Changing a nanobody against a Sutterella HicB antitoxin

The target is a type II toxin-antitoxin system HicB family antitoxin from Sutterella: MKYPVLIEMASENGLWRGFAPDFEKLEAEAGTPELLLTELGEVLARRLELLHEAGETEPEPMPLECVPMPESFHDWRLALVEPRGGAEIIYPCDLLRVMGSDALILTCNTPSLSFMGESLEDVKRAMSEGIKAVLETRMKEGKSLSTLLPFPEPIGMRSPDVVLIPVAVL

The starting nanobody, numbered sequentially rather than by an antibody scheme: QVQLQESGGGLVQPGGSLRLSCAASGSIVSGRSVGWYRQAPGKQREPVAISTKDDILDYAEPVKGRFTISRDNAQNKVYLQMNSLKPEDTAVYYCWLFNERTRRVSWGQGTQVTVSS

Co-folded model of the target and the binder:
Amino acid sequence: MKYPVLIEMASENGLWRGFAPDFEKLEAEAGTPELLLTELGEVLARRLELLHEAGETEPEPMPLECVPMPESFHDWRLALVEPRGGAEIIYPCDLLRVMGSDALILTCNTPSLSFMGESLEDVKRAMSEGIKAVLETRMKEGKSLSTLLPFPEPIGMRSPDVVLIPVAVL
Amino acid sequence: QVQLQESGGGLVQPGGSLRLSCAASGSIVSGRSVGWYRQAPGKQREPVAISTKDDILDYAEPVKGRFTISRDNAQNKVYLQMNSLKPEDTAVYYCWLFNERTRRVSWGQGTQVTVSS
Repeated sequence: MKYPVLIEMASENGLWRGFAPDFEKLEAEAGTPELLLTELGEVLARRLELLHEAGETEPEPMPLECVPMPESFHDWRLALVEPRGGAEIIYPCDLLRVMGSDALILTCNTPSLSFMGESLEDVKRAMSEGIKAVLETRMKEGKSLSTLLPFPEPIGMRSPDVVLIPVAVL
Repeated sequence: QVQLQESGGGLVQPGGSLRLSCAASGSIVSGRSVGWYRQAPGKQREPVAISTKDDILDYAEPVKGRFTISRDNAQNKVYLQMNSLKPEDTAVYYCWLFNERTRRVSWGQGTQVTVSS
């Protein structure tokens, strides 16, 4: 079961910080986004173990579109975290229509990628695989993912639709 | 790596004409879908013209009869001939190229077209 988390770099110390809105005081800090997501997964697993030991039910993860933006977070990014498991970063992408056909173009700003296909399912898959390949290359270079996270600002006034693309990072 | 470079933009009076050019490198344009989009200030990027891989041409309604897309396969270029220009045509114009194998779209950096009296 995956829970949404909000993450950002704190301007005062350069550490990445984050929290899980489905839980009270479930938070962590780390030096990179990928380390932060790992630590959030550990803290989440410990909290769920405590709930189980107390005979309490696990909170139902809120839908991504319902995740509130806290006033103290200005440059937040959205991710999904499993308890001691994988993590996904959520990439907002612009959807464009191709004139004279059913084809669609899906565009990600950071990393800069665009794919065309005839169905929403096809372009989503292509984008997810494309972003993942870029992230995997960065990690093989031993470098942080910090500069490959989506914009914290609005996606802009581009397409009438925005599509959220989960991309596995752990 | 595919690179697209637009040129031919500029300032023109209403009723005037411009010819935009898009030079491609790292990919051939022959047998591929190519086209033009534009983005006016404060608006979304919108399609203008397309030439499909099968050489079927189509145009956005506001430009039909005024704009013509073409390509020069020998020089690996795509063109947009813009006639009877109107202030409403003011935008940054982007060419794009589709790679069927990778399903990647490549965009140019854009060229500014300004139609003003």

All structures and binding effects here are computed rather than measured, so they may be mistaken.

1. The nanobody's Asp58, in CDR2, rests against the target's Met99. Does Asp58Glu bring about stronger predicted binding than the starting design's? Prediction: Yes, stronger binding is expected, and this design becomes the incumbent. Glu58 still meets Met99. Its extra methylene may let it lie along that nonpolar side chain while holding the charge farther out in water.

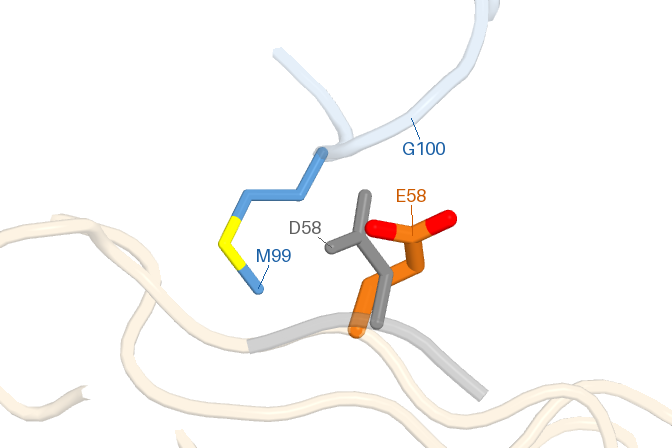
Asp58Glu, with the old side chain gray, the new one orange and the target's Met99 and Gly100 blue. Here and below, any dashes link polar atoms that lie close in one sampled model; the text follows the consensus of the predictions, so the two can differ.

2. In CDR3, Arg103 forms a backbone-to-backbone hydrogen bond with the target's Met116. Is the modelled interaction likely to be reinforced by Arg103Lys? Prediction: Yes, likely reinforced, and Lys103 joins Glu58 in the incumbent. Both the hydrogen bond and the positive charge remain, so the contacts do not explain the gain.

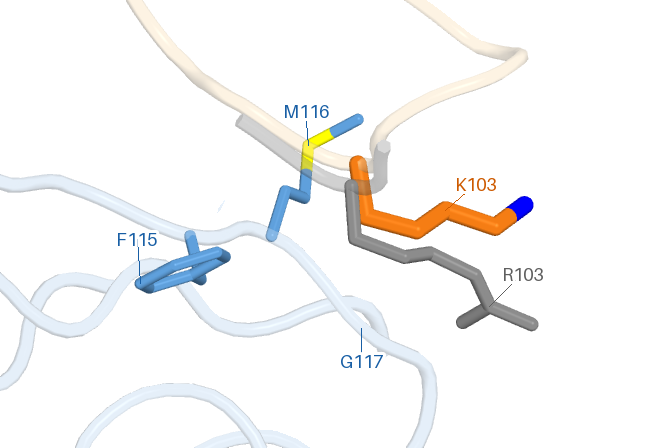
Arg103Lys beside the target's Phe115, Met116 and Gly117.

3. Phe98, in CDR3, lies against the target's Met116. Relative to the incumbent, would Phe98Trp be expected to raise or lower binding? Prediction: Lower it, most likely by a lot, so Phe98 stays. The variant cannot be placed reliably on the target. Tryptophan's double ring may be too bulky for the space beside Met116.

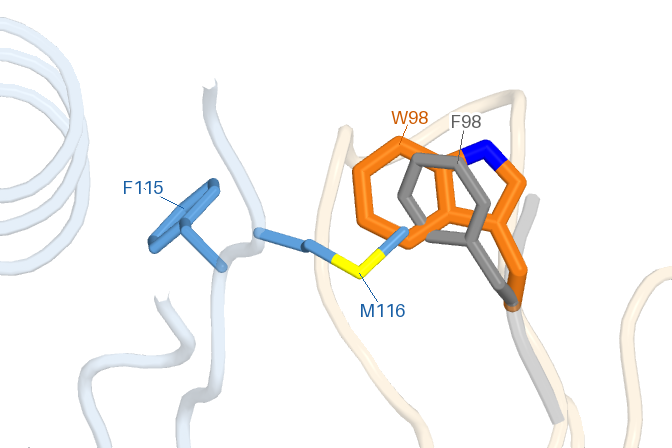
Phe98Trp laid onto the earlier design's pose, with the target's Phe115 and Met116.

4. Val34, in CDR1, makes no lasting contact with the target. What is the predicted binding verdict on Val34Ala? Prediction: Indifferent, with no real change, and the incumbent stands. Ala34 does not engage the target either, which probably explains why trimming this side chain matters so little.

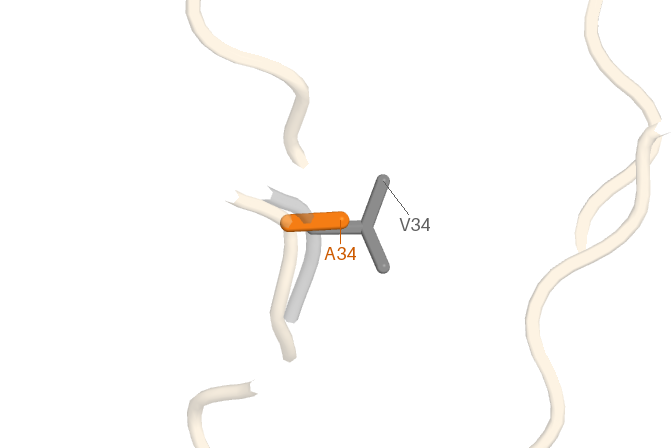
Val34Ala, with no target residue near enough to draw.

5. CDR2's Glu58 contacts the target's Met99, while in CDR3 Thr102 grazes the target's Phe115 and Arg104 leans on it. Does Glu58Pro/Thr102Ile/Arg104Phe weaken or strengthen predicted binding? Prediction: It weakens it greatly, and none of the changes is kept. The nanobody shifts, with Phe104 reaching the target's Leu113 as well as Phe115, Ile102 skimming Phe115, and Pro58 only brushing Met99. Proline may distort CDR2, though no single change can be blamed. An added hydrophobic contact does not guarantee a better design.

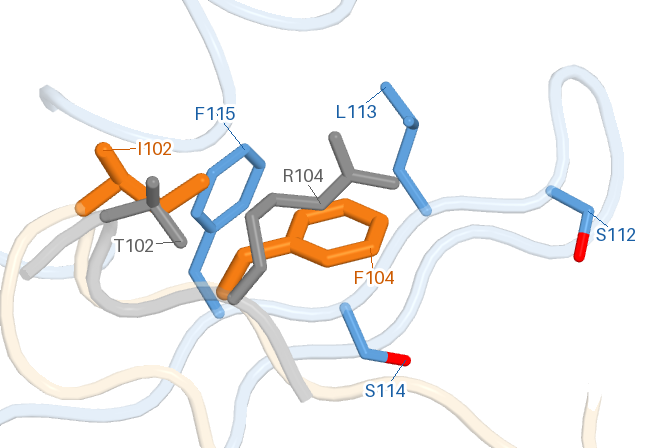
Thr102Ile/Arg104Phe with the target's Ser112 through Phe115.

6. The ring of CDR3's Phe98 sits on the target's Met116. Does Phe98Met bring about stronger computed binding than the incumbent's? Prediction: No, it weakens sharply, and the change is dropped. Met98 still touches Met116, so hydrophobic contact alone seems insufficient. A flat, rigid ring may fit here better than a flexible chain.

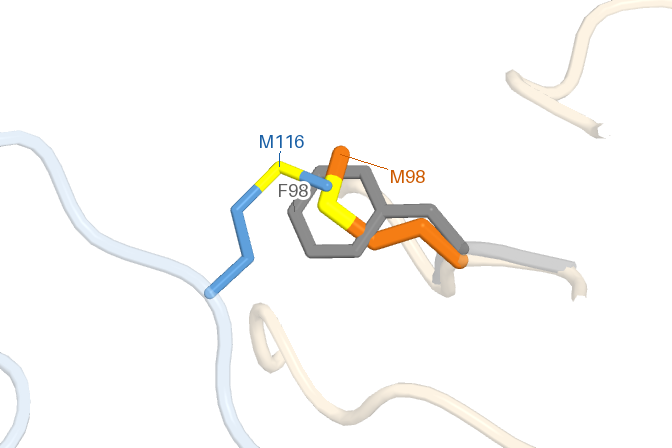
Phe98Met next to the target's Met116.

7. Arg104, in CDR3, lies along the target's Phe115. Is the modelled interaction likely to be reinforced by Arg104Pro? Prediction: No, likely undermined severely, so the incumbent holds. No dependable arrangement of the complex emerges. The nanobody residues on either side both hydrogen-bond to the target's backbone, and proline's constrained ring may bend the chain out of that strand-like pairing.

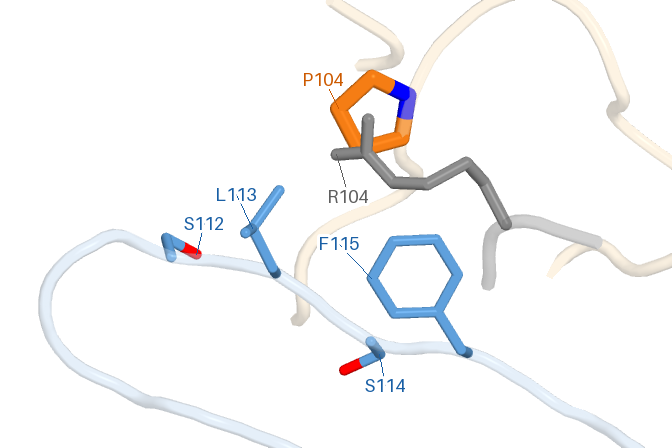
Arg104Pro superimposed on the earlier design's pose, with the target's Ser112 through Phe115.

8. In CDR2, Ile50 presses on the target's Met99 and Tyr59 just reaches it, while CDR3's Phe98 meets the target's Met116. Would Ile50Leu/Tyr59Leu/Phe98Trp be expected to raise or lower binding relative to the incumbent? Prediction: Lower it, most likely steeply, and the set is discarded. The nanobody's placement becomes uncertain. Phe98Trp did the same alone and could account for the loss, so little can be inferred about the two leucines.

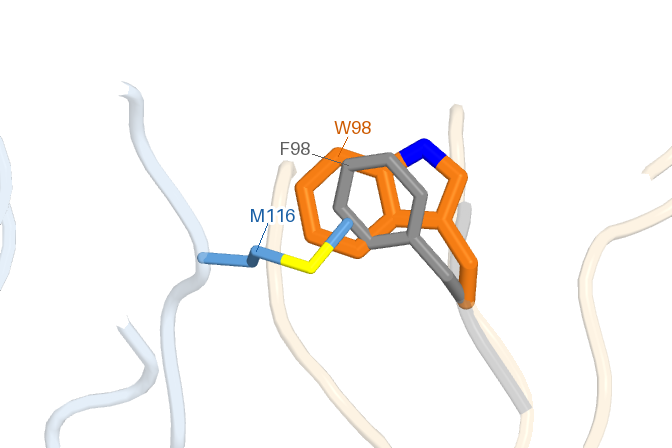
Phe98Trp from this variant laid onto the earlier design's pose, with the target's Met116.

9. CDR3's Val105 nestles among the target's Ile105, Ser114 and Met116, and its backbone hydrogen-bonds to that of Ser114. What is the predicted binding verdict on Val105Leu? Prediction: Unfavorable, with much weaker binding expected, so valine stays. The variant has no well-defined position on the target. Valine's compact, beta-branched side chain suits an extended strand, whereas the longer leucine may crowd the site and push the backbones apart.

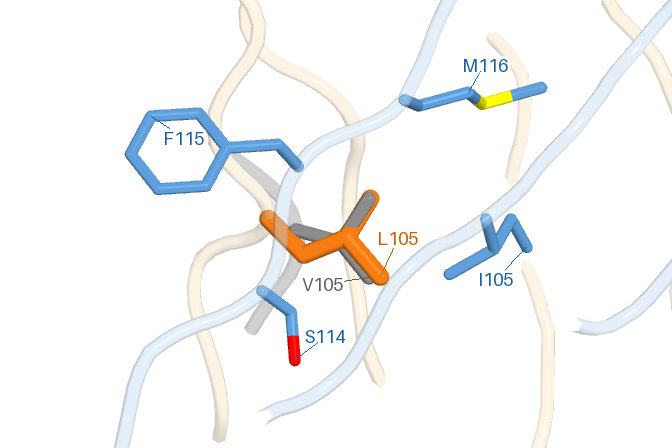
The nanobody's Val105Leu among the target's Ile105, Ser114, Phe115 and Met116.

10. Ile56 and Leu57, in CDR2, have no consistent target contact, while CDR3's Arg104 rests on the target's Phe115. Does Ile56Thr/Leu57Thr/Arg104Leu weaken or strengthen predicted binding? Prediction: It strengthens it, and all three changes pass into the incumbent. Leu104 keeps the contact with Phe115, and neither threonine engages the target. Leucine plausibly offers the aromatic ring a better nonpolar partner than charged arginine does. The threonines could also help indirectly by settling CDR2, so the credit belongs to the set.

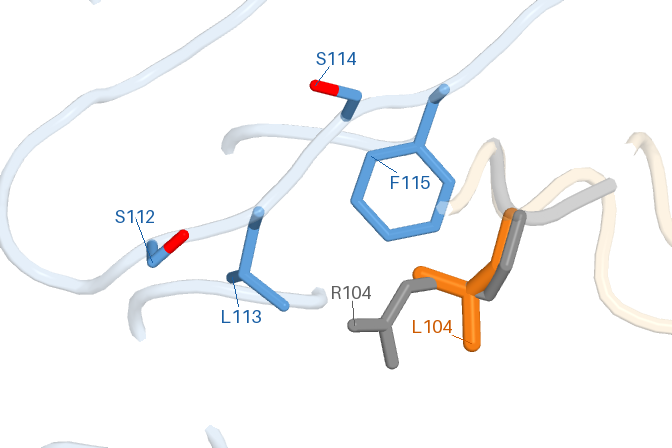
Arg104Leu alongside the target's Ser112 through Phe115.

11. CDR2's Glu58 now only grazes the target's Met99. In CDR3, Phe98 touches the target's Met116, and Val105 fits against the target's Ile105, Ser114 and Met116. Does Glu58Gly/Phe98Leu/Val105Ser bring about stronger computed binding than the incumbent's? Prediction: No, it becomes far weaker, and nothing is carried forward. The complex is too uncertain for new contacts to be read. Losing both the ring and valine's methyl groups probably strips nonpolar cover from Met116, although the three effects cannot be separated.

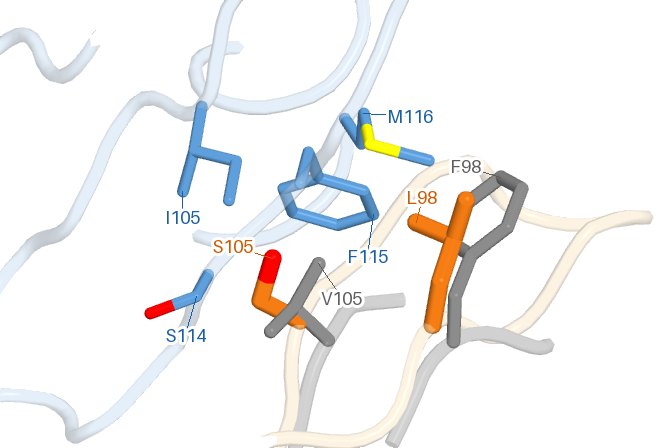
Phe98Leu/Val105Ser overlaid on the earlier design's pose, with the target's Ile105 and Ser114 through Met116.

12. Tyr59, in CDR2, brushes the target's Met99, while CDR3's Phe98 and Val105 both contact the target's Met116. Is the modelled interaction likely to be reinforced by Tyr59Trp/Phe98Tyr/Val105Glu? Prediction: No, likely undermined badly, and the incumbent remains. No trustworthy placement is found. Glutamate is a reasonable suspect, since burying a charge beside the target's Ile105 and Met116 would be costly, but either enlarged aromatic residue could contribute.

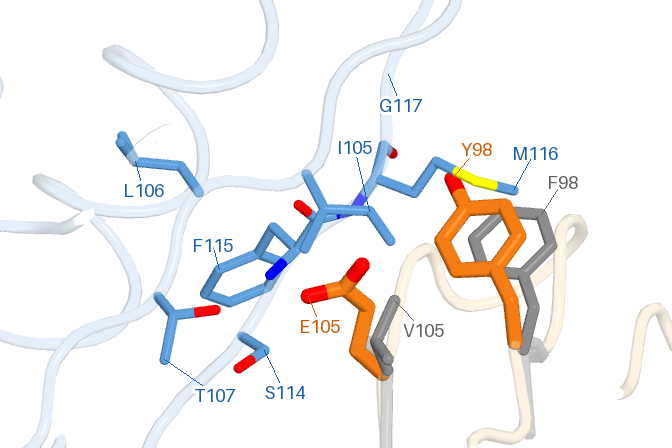
Phe98Tyr/Val105Glu laid onto the earlier design's pose, with the target's Ile105 through Thr107 and Ser114 through Gly117.

13. CDR1's Ser33 has no regular partner on the target. In CDR3, Lys103 pairs with the backbone of the target's Met116, and Leu104 lies on the target's Phe115. Relative to the incumbent, would Ser33Asn/Lys103Ser/Leu104Arg be expected to raise or lower binding? Prediction: Lower it, most likely by a wide margin, so the changes are dropped. Asn33 remains uninvolved, Ser103 keeps the backbone bond and Arg104 touches Phe115. However, the nanobody shifts and its Trp96 loses contact with Met116. That loss may matter, as may removing two residues introduced with earlier gains.

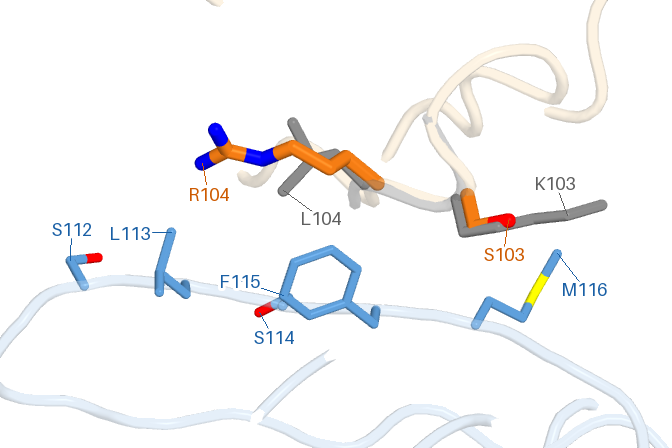
Lys103Ser/Leu104Arg with the target's Ser112 through Met116.

14. Lys103, in CDR3, shares a backbone hydrogen bond with the target's Met116. What is the predicted binding verdict on Lys103Phe? Prediction: Unfavorable, with weaker binding expected, so lysine is retained. Phe103 preserves the bond but finds no new partner for its ring. Every residue tried here makes that bond, so lysine's advantage presumably lies elsewhere, perhaps in how its flexible, charged side chain sits in water.

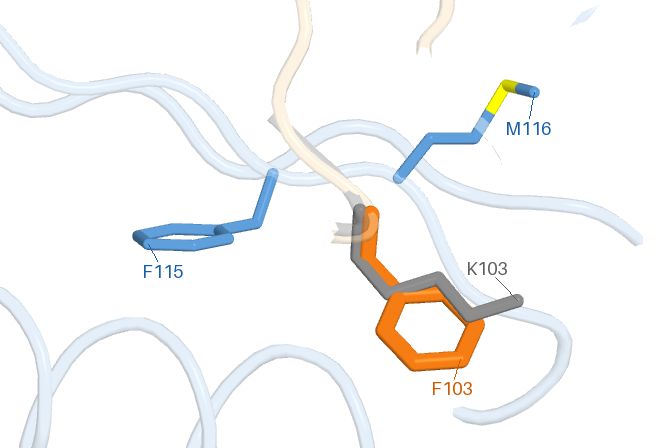
Lys103Phe beside the target's Phe115 and Met116.

15. CDR2's Glu58 lightly touches the target's Met99, while in CDR3 Thr102 skims the target's Phe115 and Leu104 rests on it. Does Glu58Met/Thr102Tyr/Leu104His weaken or strengthen predicted binding? Prediction: It weakens it greatly, leaving the incumbent in place. The nanobody is modelled in a different position altogether. Tyr102 contacts the target's Lys25 and forms a backbone hydrogen bond with it, His104 meets the target's Asp22, Phe23 and Glu24, and Met58 grazes the target's Met157. This more likely reflects a spoiled fit at the original site than a useful second site.

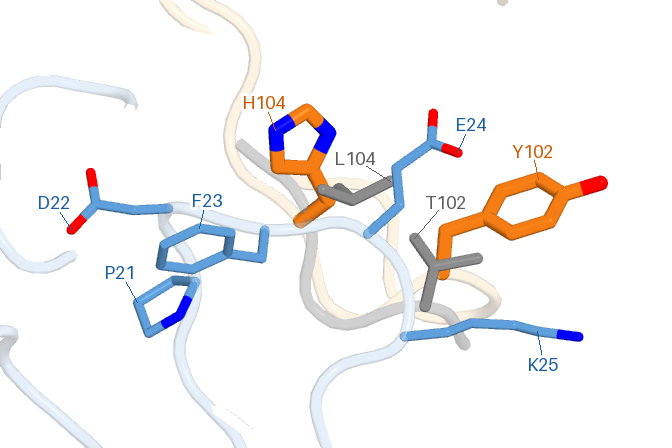
Thr102Tyr/Leu104His with the old binder laid onto the new pose, near the target's Pro21 through Lys25.

16. Ile28, in CDR1, has no persistent contact with the target. Does Ile28Thr bring about stronger computed binding than the incumbent's? Prediction: No, it roughly matches the incumbent's, and the change is not kept. Thr28 also stays out of the interface, so its added polarity probably has little to act on.

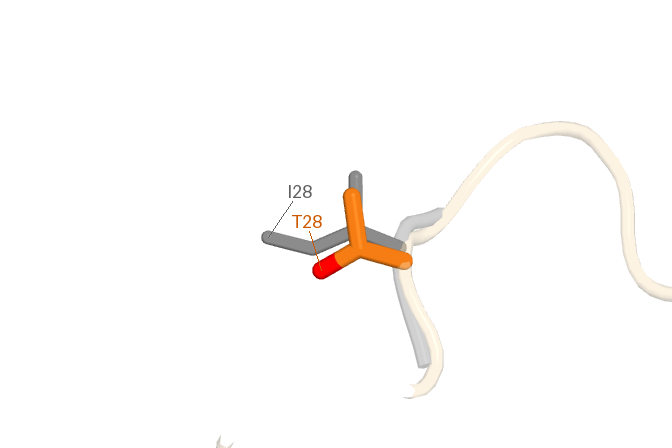
Ile28Thr, with no target residue close enough to show.

17. CDR3's Phe98 leans on the target's Met116. Is the modelled interaction likely to be reinforced by Phe98Ser? Prediction: No, likely undermined, so Phe98 stays. Ser98 still touches Met116, and the nanobody's Glu58 and Trp96 gain contacts with the target's Gly100 and Ile105, respectively. These apparently do not make up for the missing ring. The loss is milder than those with methionine or tryptophan in an earlier incumbent, a difference the contacts do not clearly explain.

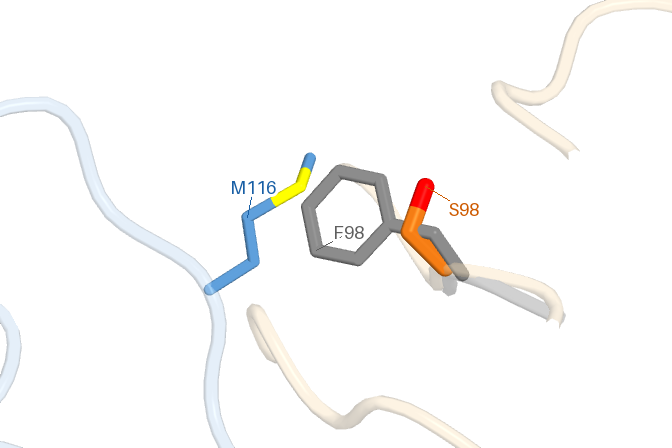
Phe98Ser next to the target's Met116.

The best design overall carries Ile56Thr/Leu57Thr/Asp58Glu/Arg103Lys/Arg104Leu and is predicted to bind far better than the start, with a confidently modelled interface.

Its sequence: QVQLQESGGGLVQPGGSLRLSCAASGSIVSGRSVGWYRQAPGKQREPVAISTKDDTTEYAEPVKGRFTISRDNAQNKVYLQMNSLKPEDTAVYYCWLFNERTKLVSWGQGTQVTVSS

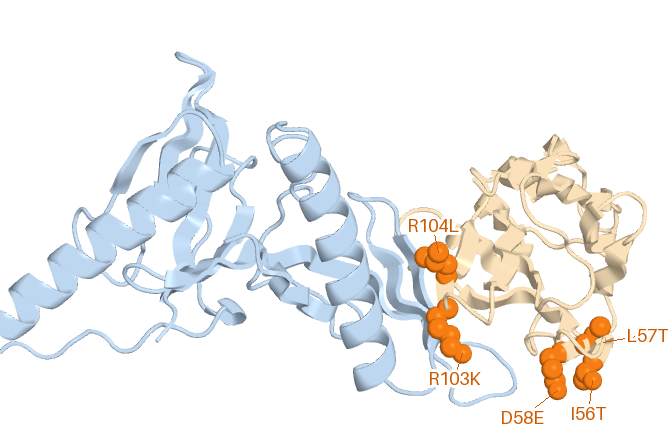
The whole final complex, with the target pale blue, the nanobody pale orange and the side chains that differ from the start as orange spheres.

The predictions favor a binder whose CDR3 runs along the target's strand from Ser114 to Met116, held by backbone hydrogen bonds from nanobody positions 103 and 105. Around that pairing they favor closely fitted nonpolar side chains: Trp96 and Phe98 on the target's Met116, and a compact Val105 against the target's Ile105, Ser114 and Met116. Lysine is the best residue tried at nanobody position 103. Leucine at 104 appears to suit the target's Phe115, though it arrived together with Thr56 and Thr57.

The framework and CDR2 complete the modelled interface. The nanobody's Tyr37 and Trp107 cover the target's Leu96 and Ile105, with Tyr37 hydrogen-bonding to the backbone of the target's Arg97 and Trp107 to its Ser114. The nanobody's Gln44 and Arg45 meet the target's Asp161 and Leu96, respectively. Its Pro47 and Ile50 lie against the target's Met99, and glutamate is favored over aspartate at nearby CDR2 position 58.

In the nanobody, the predictions argue against replacing Phe98, lengthening Val105 to leucine, or placing proline at 104 or phenylalanine at 103. Polar residues at 105 also look unfavorable, though they were tried only alongside other changes, and the single changes at CDR1 positions 28 and 34 offer no predicted gain.